# Designing a minibinder for a Halomarina DUF7344 protein

The target, a DUF7344 domain-containing protein from Halomarina: MTHTSNAATSTARDPETLPLSVAYDLVRDSSRREVVRLLSAHPGPWTVSSLATELAATEAEADAAAVVDEDPHTRAAVRLYHCHLPRFADADVVTFDAETGTVAPGEFLPSLLPLV

The starting binder, 69 residues long: DEDEEDEEYRRALRIYKMIARLVKKLGVKLSEQKILIAVYRILERYGGYDERDIEYSVNAAIALLEAAQ

Modelled complex:
Amino acid sequence: MTHTSNAATSTARDPETLPLSVAYDLVRDSSRREVVRLLSAHPGPWTVSSLATELAATEAEADAAAVVDEDPHTRAAVRLYHCHLPRFADADVVTFDAETGTVAPGEFLPSLLPLV
Amino acid sequence: DEDEEDEEYRRALRIYKMIARLVKKLGVKLSEQKILIAVYRILERYGGYDERDIEYSVNAAIALLEAAQ
């Protein structure tokens, strides 16, 4: 039986921790909070399409009484590709390959989970 | 801040819709993912939202479709 993990959480953290100002900006958006929760529960890898499906279900529920007939999956996919995932990737919260549309947890995803 | 993100989103969605319409007109089969990639590259490379953004988006989409053939 081997214990290779550095599980001592009381050890001083690597200086590469996520700045609080960046963390707060990322979690201000409700869809970004949901992405953090989804990836933390199911690390993936995900596609933008599969994430968009999960986010669209939440948006469709909120839009049930709305008059606007926009495709919620397309809206979520566009917002993920061009707003949310680039911001997460810049902060190393996710890995995002724009050419394949694949998403997975990044180094700092655990830093955001307590904030959501 | 949320207004700024909404502007980014709306610009991306408008370009997406223009490319999707062009792809349909040309009879080319491009998946949603490929259209999203095209929008991403247009916005990453050209960045701006001046009066020429739509023209660049359409020209870039045509170039991408021609390169795919």

The site centres on a helical stretch of the target that displays V78, Y81 and H82, with positive charges at R75, R79 and R87. Nearby lies a target loop carrying A98, E99 and T100. The binder's first helix runs along the arginines, while its second reaches Y81 and the loop.

All structures and outcomes here come from computer prediction, not measurement. Each mutant is made from the best design so far, called the baseline, and compared with it.

1. Changing Y to E at position 9 would impair recognition of the target: true? True, predicted recognition is impaired. In the binder's first helix, Y9 rests against the target's R75, V78 and R79. Glutamate might seem a good partner for arginines, but the mutant cannot be placed reliably, suggesting that charge does not replace the ring's broad surface. Y9 stays.

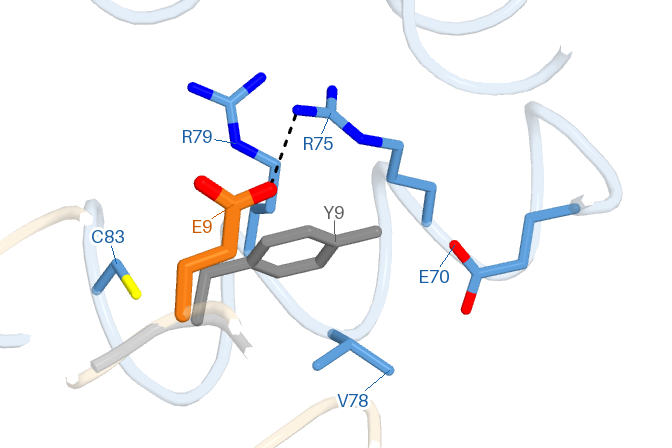
Y to E at position 9, with the old side chain gray, the new one orange, and target residues including R75, V78 and R79 blue. These views use one predicted model apiece and draw its polar contacts as dashes; a bond that most other predictions lack is treated as absent in the text.

2. Does E to D at position 8, with Y to V at position 40, improve or worsen binding? It worsens predicted binding. Binder E8 forms a salt bridge with target R87, while Y40, in the second helix, covers target Y81, H82 and A98. Valine may be too small for that patch, but no dependable complex emerges and the two effects cannot be separated. Neither change is kept.

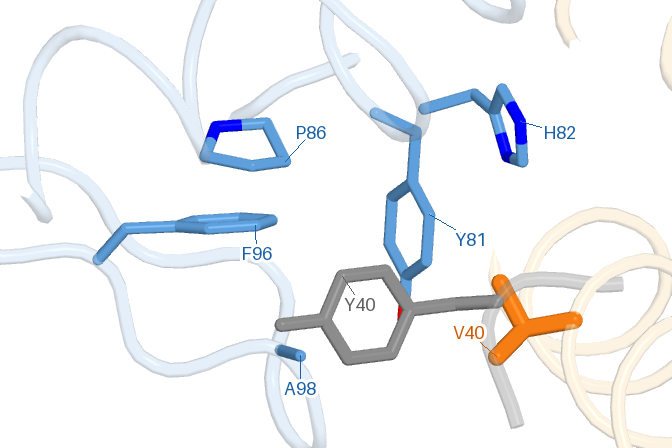
Y to V at position 40, beside target Y81, H82 and A98.

3. How does a mutant with E to R at position 8 and L to K at position 13 compare with the baseline? It is predicted to bind far more weakly and is dropped. Binder L13 touches the target's hydrophobic V78, where a charged lysine could be costly to bury. That remains a guess, since position 8 also changes and the mutant's placement is uncertain.

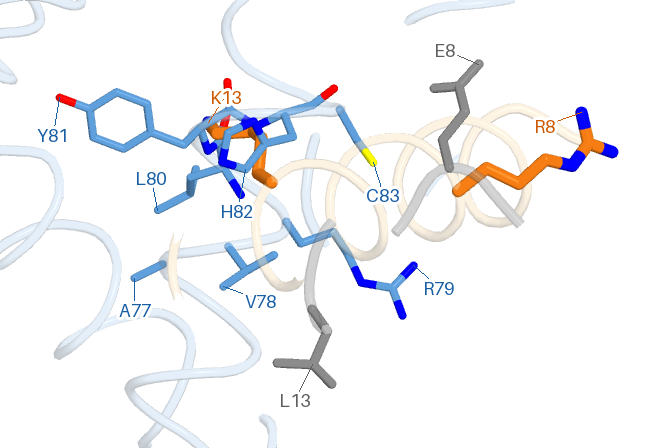
L to K at position 13 and E to R at position 8, laid onto the earlier pose near target V78 and H82.

4. Could you say whether E to T at position 8, with V to L at position 39, is likely to hurt the interaction? Yes, it is expected to hurt, so the baseline stands. Binder V39 sits against target H82, which leucine might crowd, and threonine cannot form E8's salt bridge to target R87. Without a trustworthy structure, the cause stays open.

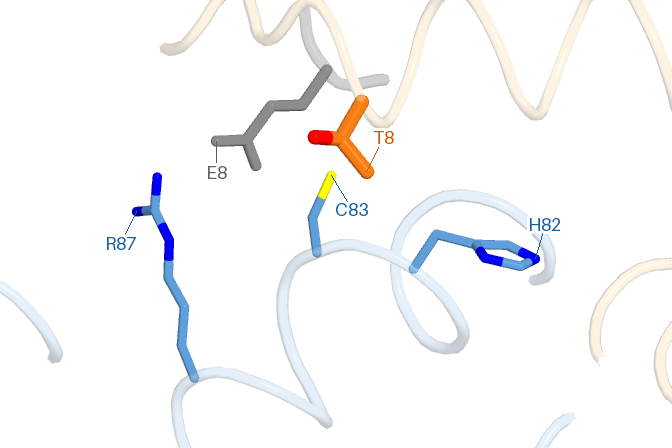
E to T at position 8, near target H82, C83 and R87.

5. Changing D to E at position 6 and E to R at position 8 would impair recognition: true? Not true; predicted recognition improves greatly, and this becomes the baseline. Binder E6 keeps the salt bridge to target R79. Position 8 gives up target R87 to lie against and hydrogen-bond with target H82, while binder E2 picks up R87. The longer side chains may reach their partners more comfortably, though neither earns sole credit. Arginine's presence here also points to L13's replacement as the likelier problem in mutant 3.

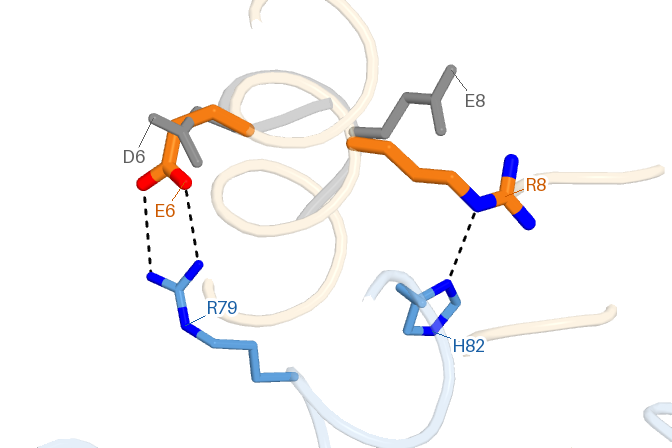
E to R at position 8 and D to E at position 6, with the old binder laid onto the new pose beside target R79 and H82.

6. Does Q to F at position 33, with Y to A at position 40, improve or worsen binding? Modelled binding worsens, and both changes are discarded. Binder Q33 hydrogen-bonds to the target backbone at S49, T100 and G101. Phenylalanine leans on the loop but cannot make those bonds, while alanine only grazes target Y81 and H82, which Y40 covers. Either loss could matter.

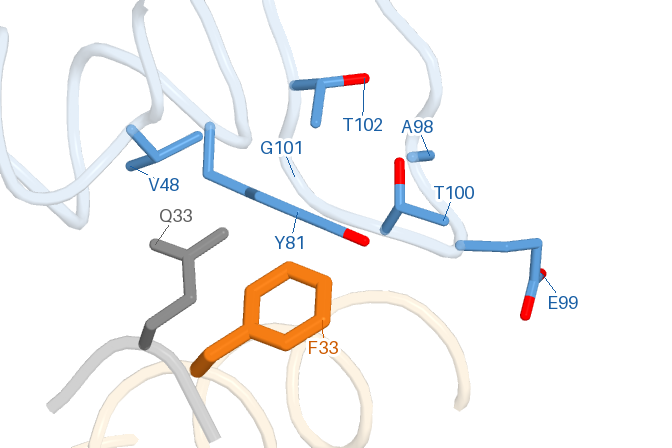
Q to F at position 33, near target Y81, E99, T100 and G101.

7. How does binding compare after E to D at position 5 and Y to K at position 40? It is predicted to be far weaker, leaving the baseline in place. Binder E5 touches target C83 and pairs with R87. Aspartate shortens that reach, and lysine removes the ring facing target Y81, but no reliable arrangement shows which matters more.

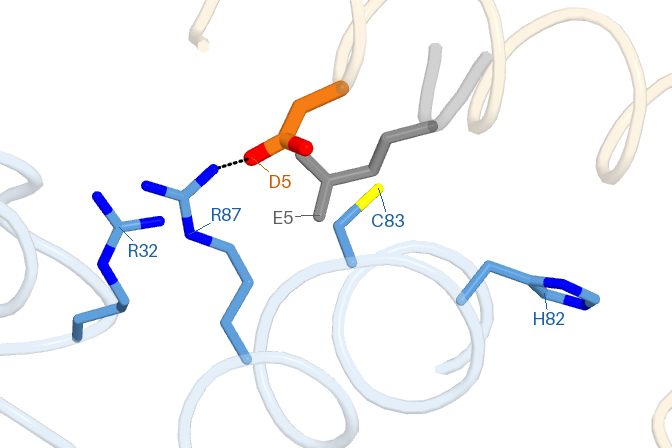
E to D at position 5, near target R32, C83 and R87.

8. Would you expect I to R at position 37, with Y to K at position 40, to hurt the interaction? Yes, the computed interaction suffers badly, and neither change is kept. Binder I37 rests on target T100, near Y40's patch. Two flexible, charged side chains may be poor substitutes for this packing, although the mutant's own contacts are uncertain.

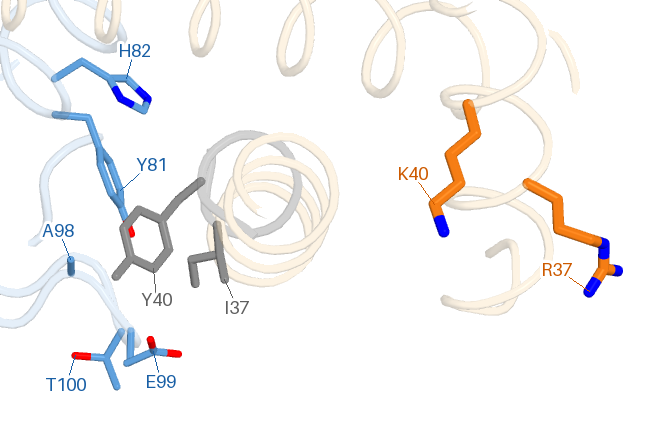
Y to K at position 40 and I to R at position 37, laid onto the earlier pose near target Y81, E99 and T100.

9. Changing R to A at position 45 would impair recognition: true? Not true; predicted recognition improves, and A45 joins the baseline. Neither side chain makes lasting contact with the target, so contacts do not explain the gain. Alanine might help the binder's second helix hold its shape.

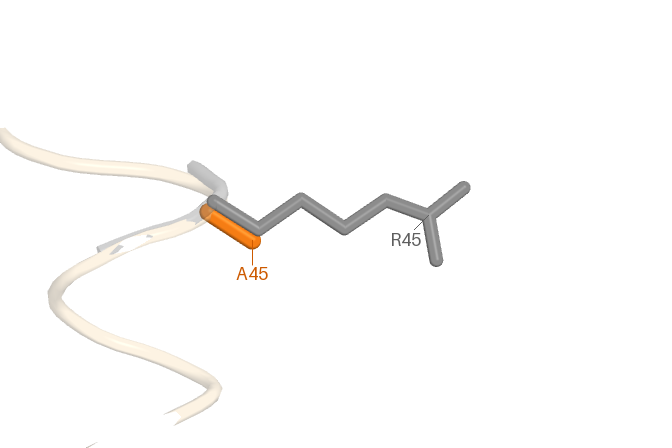
R to A at position 45, with no target residue close enough to draw.

10. Does R to E at position 21, with I to R at position 37, improve or worsen binding? It greatly worsens predicted binding and is set aside. Position 21 has no steady target partner before or after. Binder R37 trades isoleucine's contact with target T100 for a salt bridge to E99, while binder R8 loses target H82. The new charge pair may not repay those losses, but either change could be responsible.

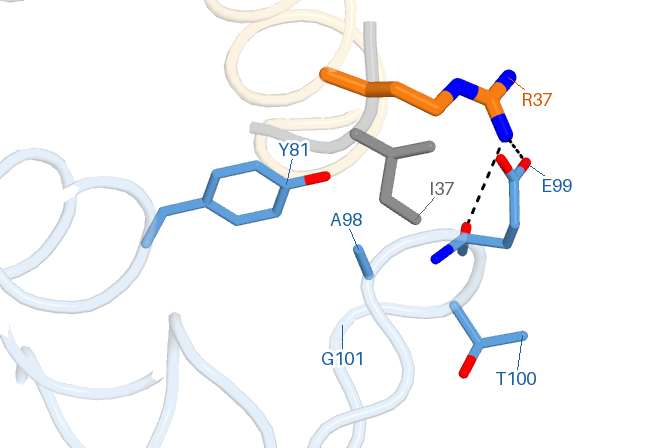
I to R at position 37, near target Y81, E99 and T100.

11. How does a mutant with E to M at position 2 and A to L at position 12 bind? Far more weakly than the baseline, by prediction, so it is dropped. Binder E2 now only brushes target R87, whereas A12 sits against target H82. Leucine may overfill that space, though the paired changes and an uncertain placement prevent a firm conclusion.

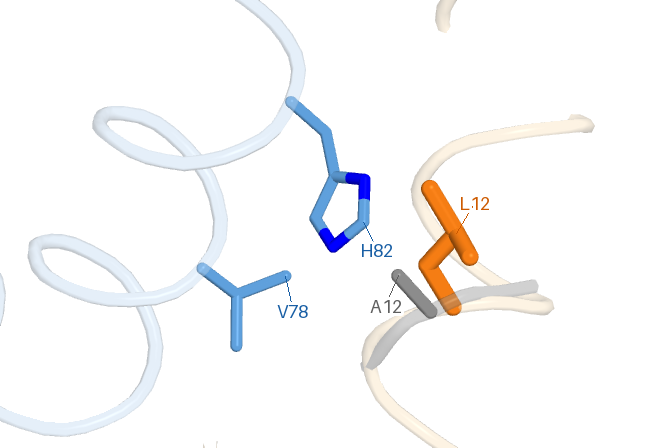
A to L at position 12, laid onto the earlier pose beside target V78 and H82.

12. Could you say whether Y to F at both positions 9 and 40 is likely to hurt? No, the predicted interaction stays about the same. Binder F9 still meets target V78 and R79, exchanging C83 for R75. Binder F40 loses target H82 but keeps Y81, A98 and E99. The rings therefore seem more important than their hydroxyl groups. With no clear gain, the baseline keeps its tyrosines.

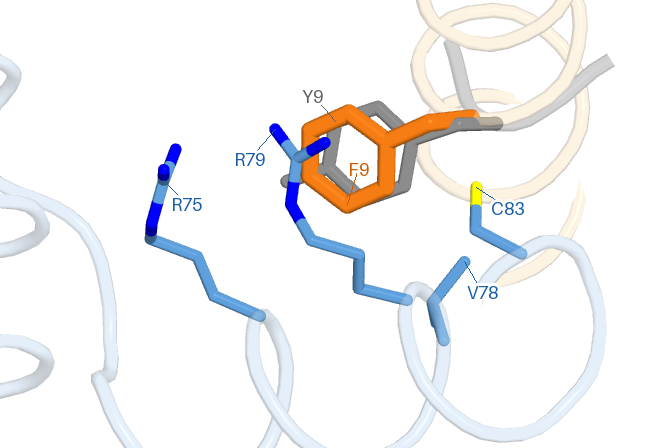
Y to F at position 9, beside target R75, V78, R79 and C83.

13. Changing only I to R at position 37 would impair recognition: true? True, predicted recognition is severely impaired, and I37 stays. Again binder R37 pairs with target E99 in place of the T100 contact, and binder R8 loses target H82. This change alone is enough for a loss like that of mutant 10, perhaps because the new salt bridge unsettles the fit elsewhere.

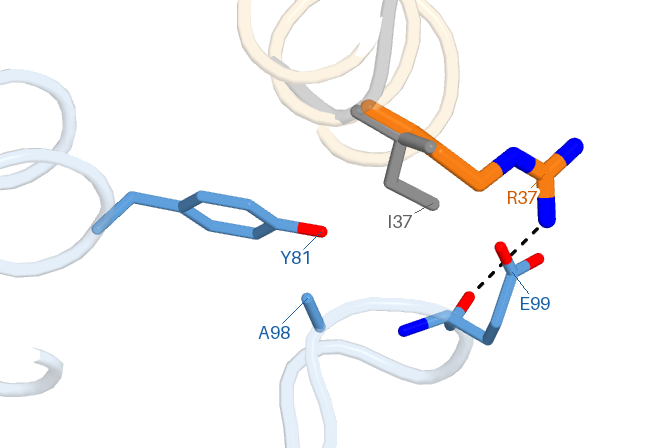
I to R at position 37, with the old binder laid onto the new pose near target Y81, A98 and E99.

14. Does Y to M at position 9, with Q to N at position 33, improve or worsen binding? Computed binding worsens sharply, so neither is kept. Binder M9 gains target H82 but leaves V78. The shorter N33 bonds to the target backbone at E99 instead of S49, T100 and G101. Both substitutions keep some of the original chemistry, suggesting that shape and reach matter too.

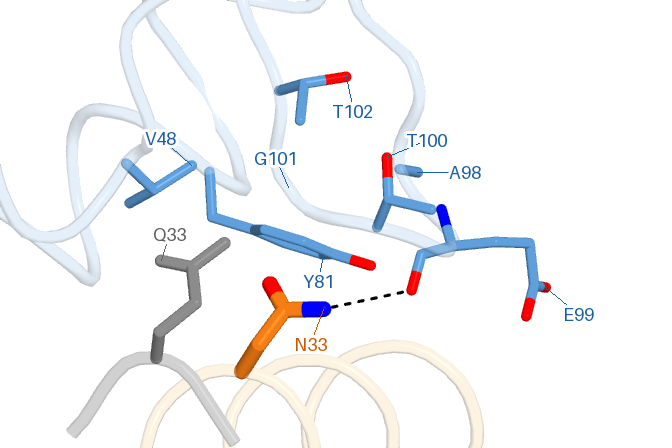
Q to N at position 33, near target E99, T100 and G101.

15. How does E to D at position 5, on its own, compare with the baseline? It is expected to bind far more weakly, and E5 stays. Binder D5 retains target C83 and R87 and even adds a salt bridge to target R32. However, the binder shifts: its R8 loses the hydrogen bond to target H82, Y9 leaves target C83, and Y16 leaves target V78. The shorter acid may pull the helix out of position.

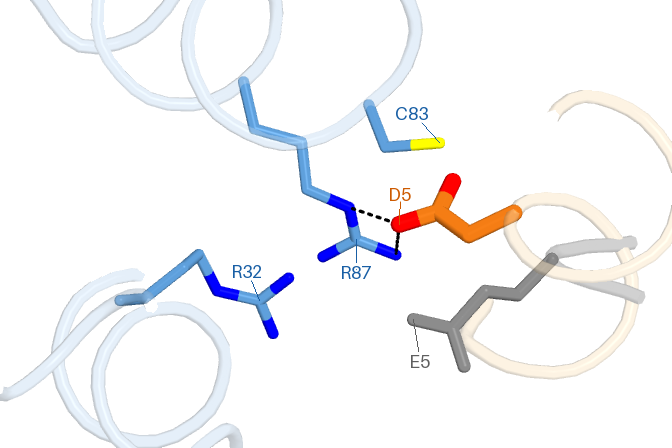
E to D at position 5, with the old binder laid onto the new pose near target R32, C83 and R87.

16. Would you expect Y to H at position 9 to hurt the interaction? Yes, the predicted damage is large, so Y9 remains. Tyrosine spans the target's V78, R79 and C83, and the mutant finds no convincing placement. Histidine's smaller, more polar ring probably covers this patch less well than tyrosine or phenylalanine.

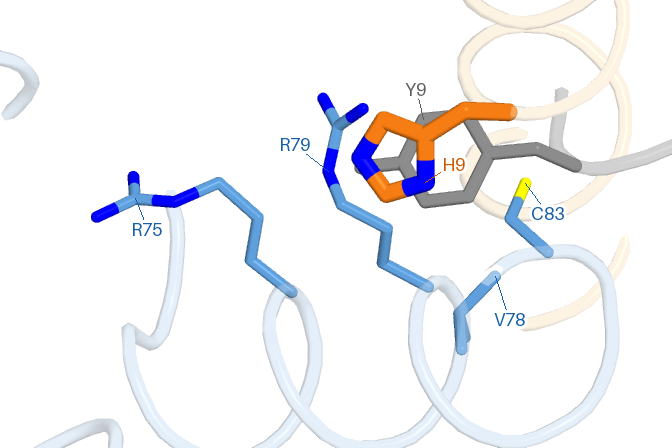
Y to H at position 9, near target V78, R79 and C83.

17. Changing V to A at position 23 and D to S at position 50 would impair recognition: true? Not true; predicted recognition improves, and both are kept. Position 23 lies in the binder's first helix and position 50 in a loop, and neither steadily touches the target before or after. Binder Y40 loses its contact with target H82, but the contacts offer no explanation for the gain.

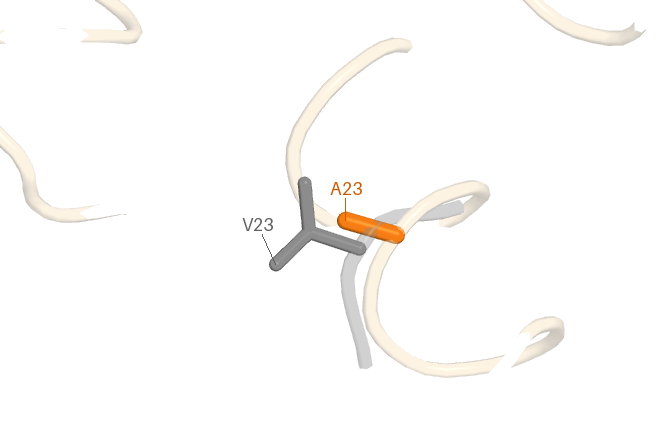
V to A at position 23, with no target residue close enough to draw.

Mutant 17 is the best design overall, predicted to bind far better than the start. It carries D to E at position 6, E to R at position 8, V to A at position 23, R to A at position 45 and D to S at position 50.

Its sequence: DEDEEEERYRRALRIYKMIARLAKKLGVKLSEQKILIAVYRILEAYGGYSERDIEYSVNAAIALLEAAQ

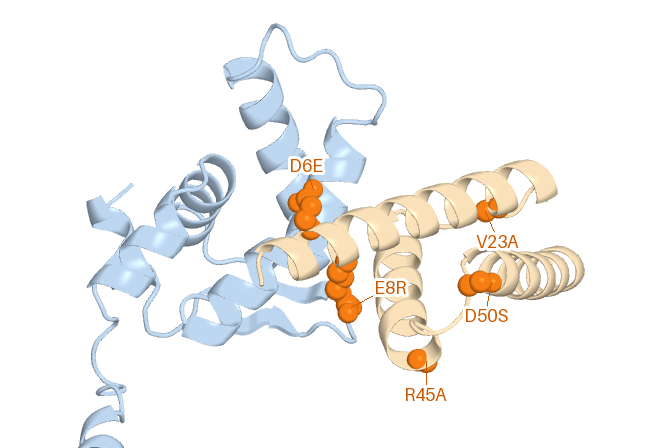
The final complex, with the target pale blue, the binder pale orange and side chains that differ from the start as orange spheres.

What does this target want from a binder? On the first helix, the predictions favor glutamates at positions 5 and 6 for target R87 and R79, with arginine at 8 against target H82, although E6 and R8 show their benefit only as a pair. They favor tyrosine or phenylalanine at 9, joined by binder L13 and Y16 around target V78, and probably a small residue at 12.

On the second helix, the favored design uses Q33 to bond with the target backbone, I37 against target T100, and L36 and an aromatic ring at 40 against target Y81. Binder E32 and R41 add polar contacts with target H73 and E99 but, like Y16 and L36, are never varied. Away from the interface, the predictions favor A45 and the pairing of A23 with S50.

They argue against aspartate at 5, glutamate or histidine at 9, and arginine at 37. Paired changes also cast doubt on bulk at 12, lysine at 13, replacing Q33 and removing the ring at 40. In these models, a new salt bridge is a poor bargain when it costs the surrounding fit.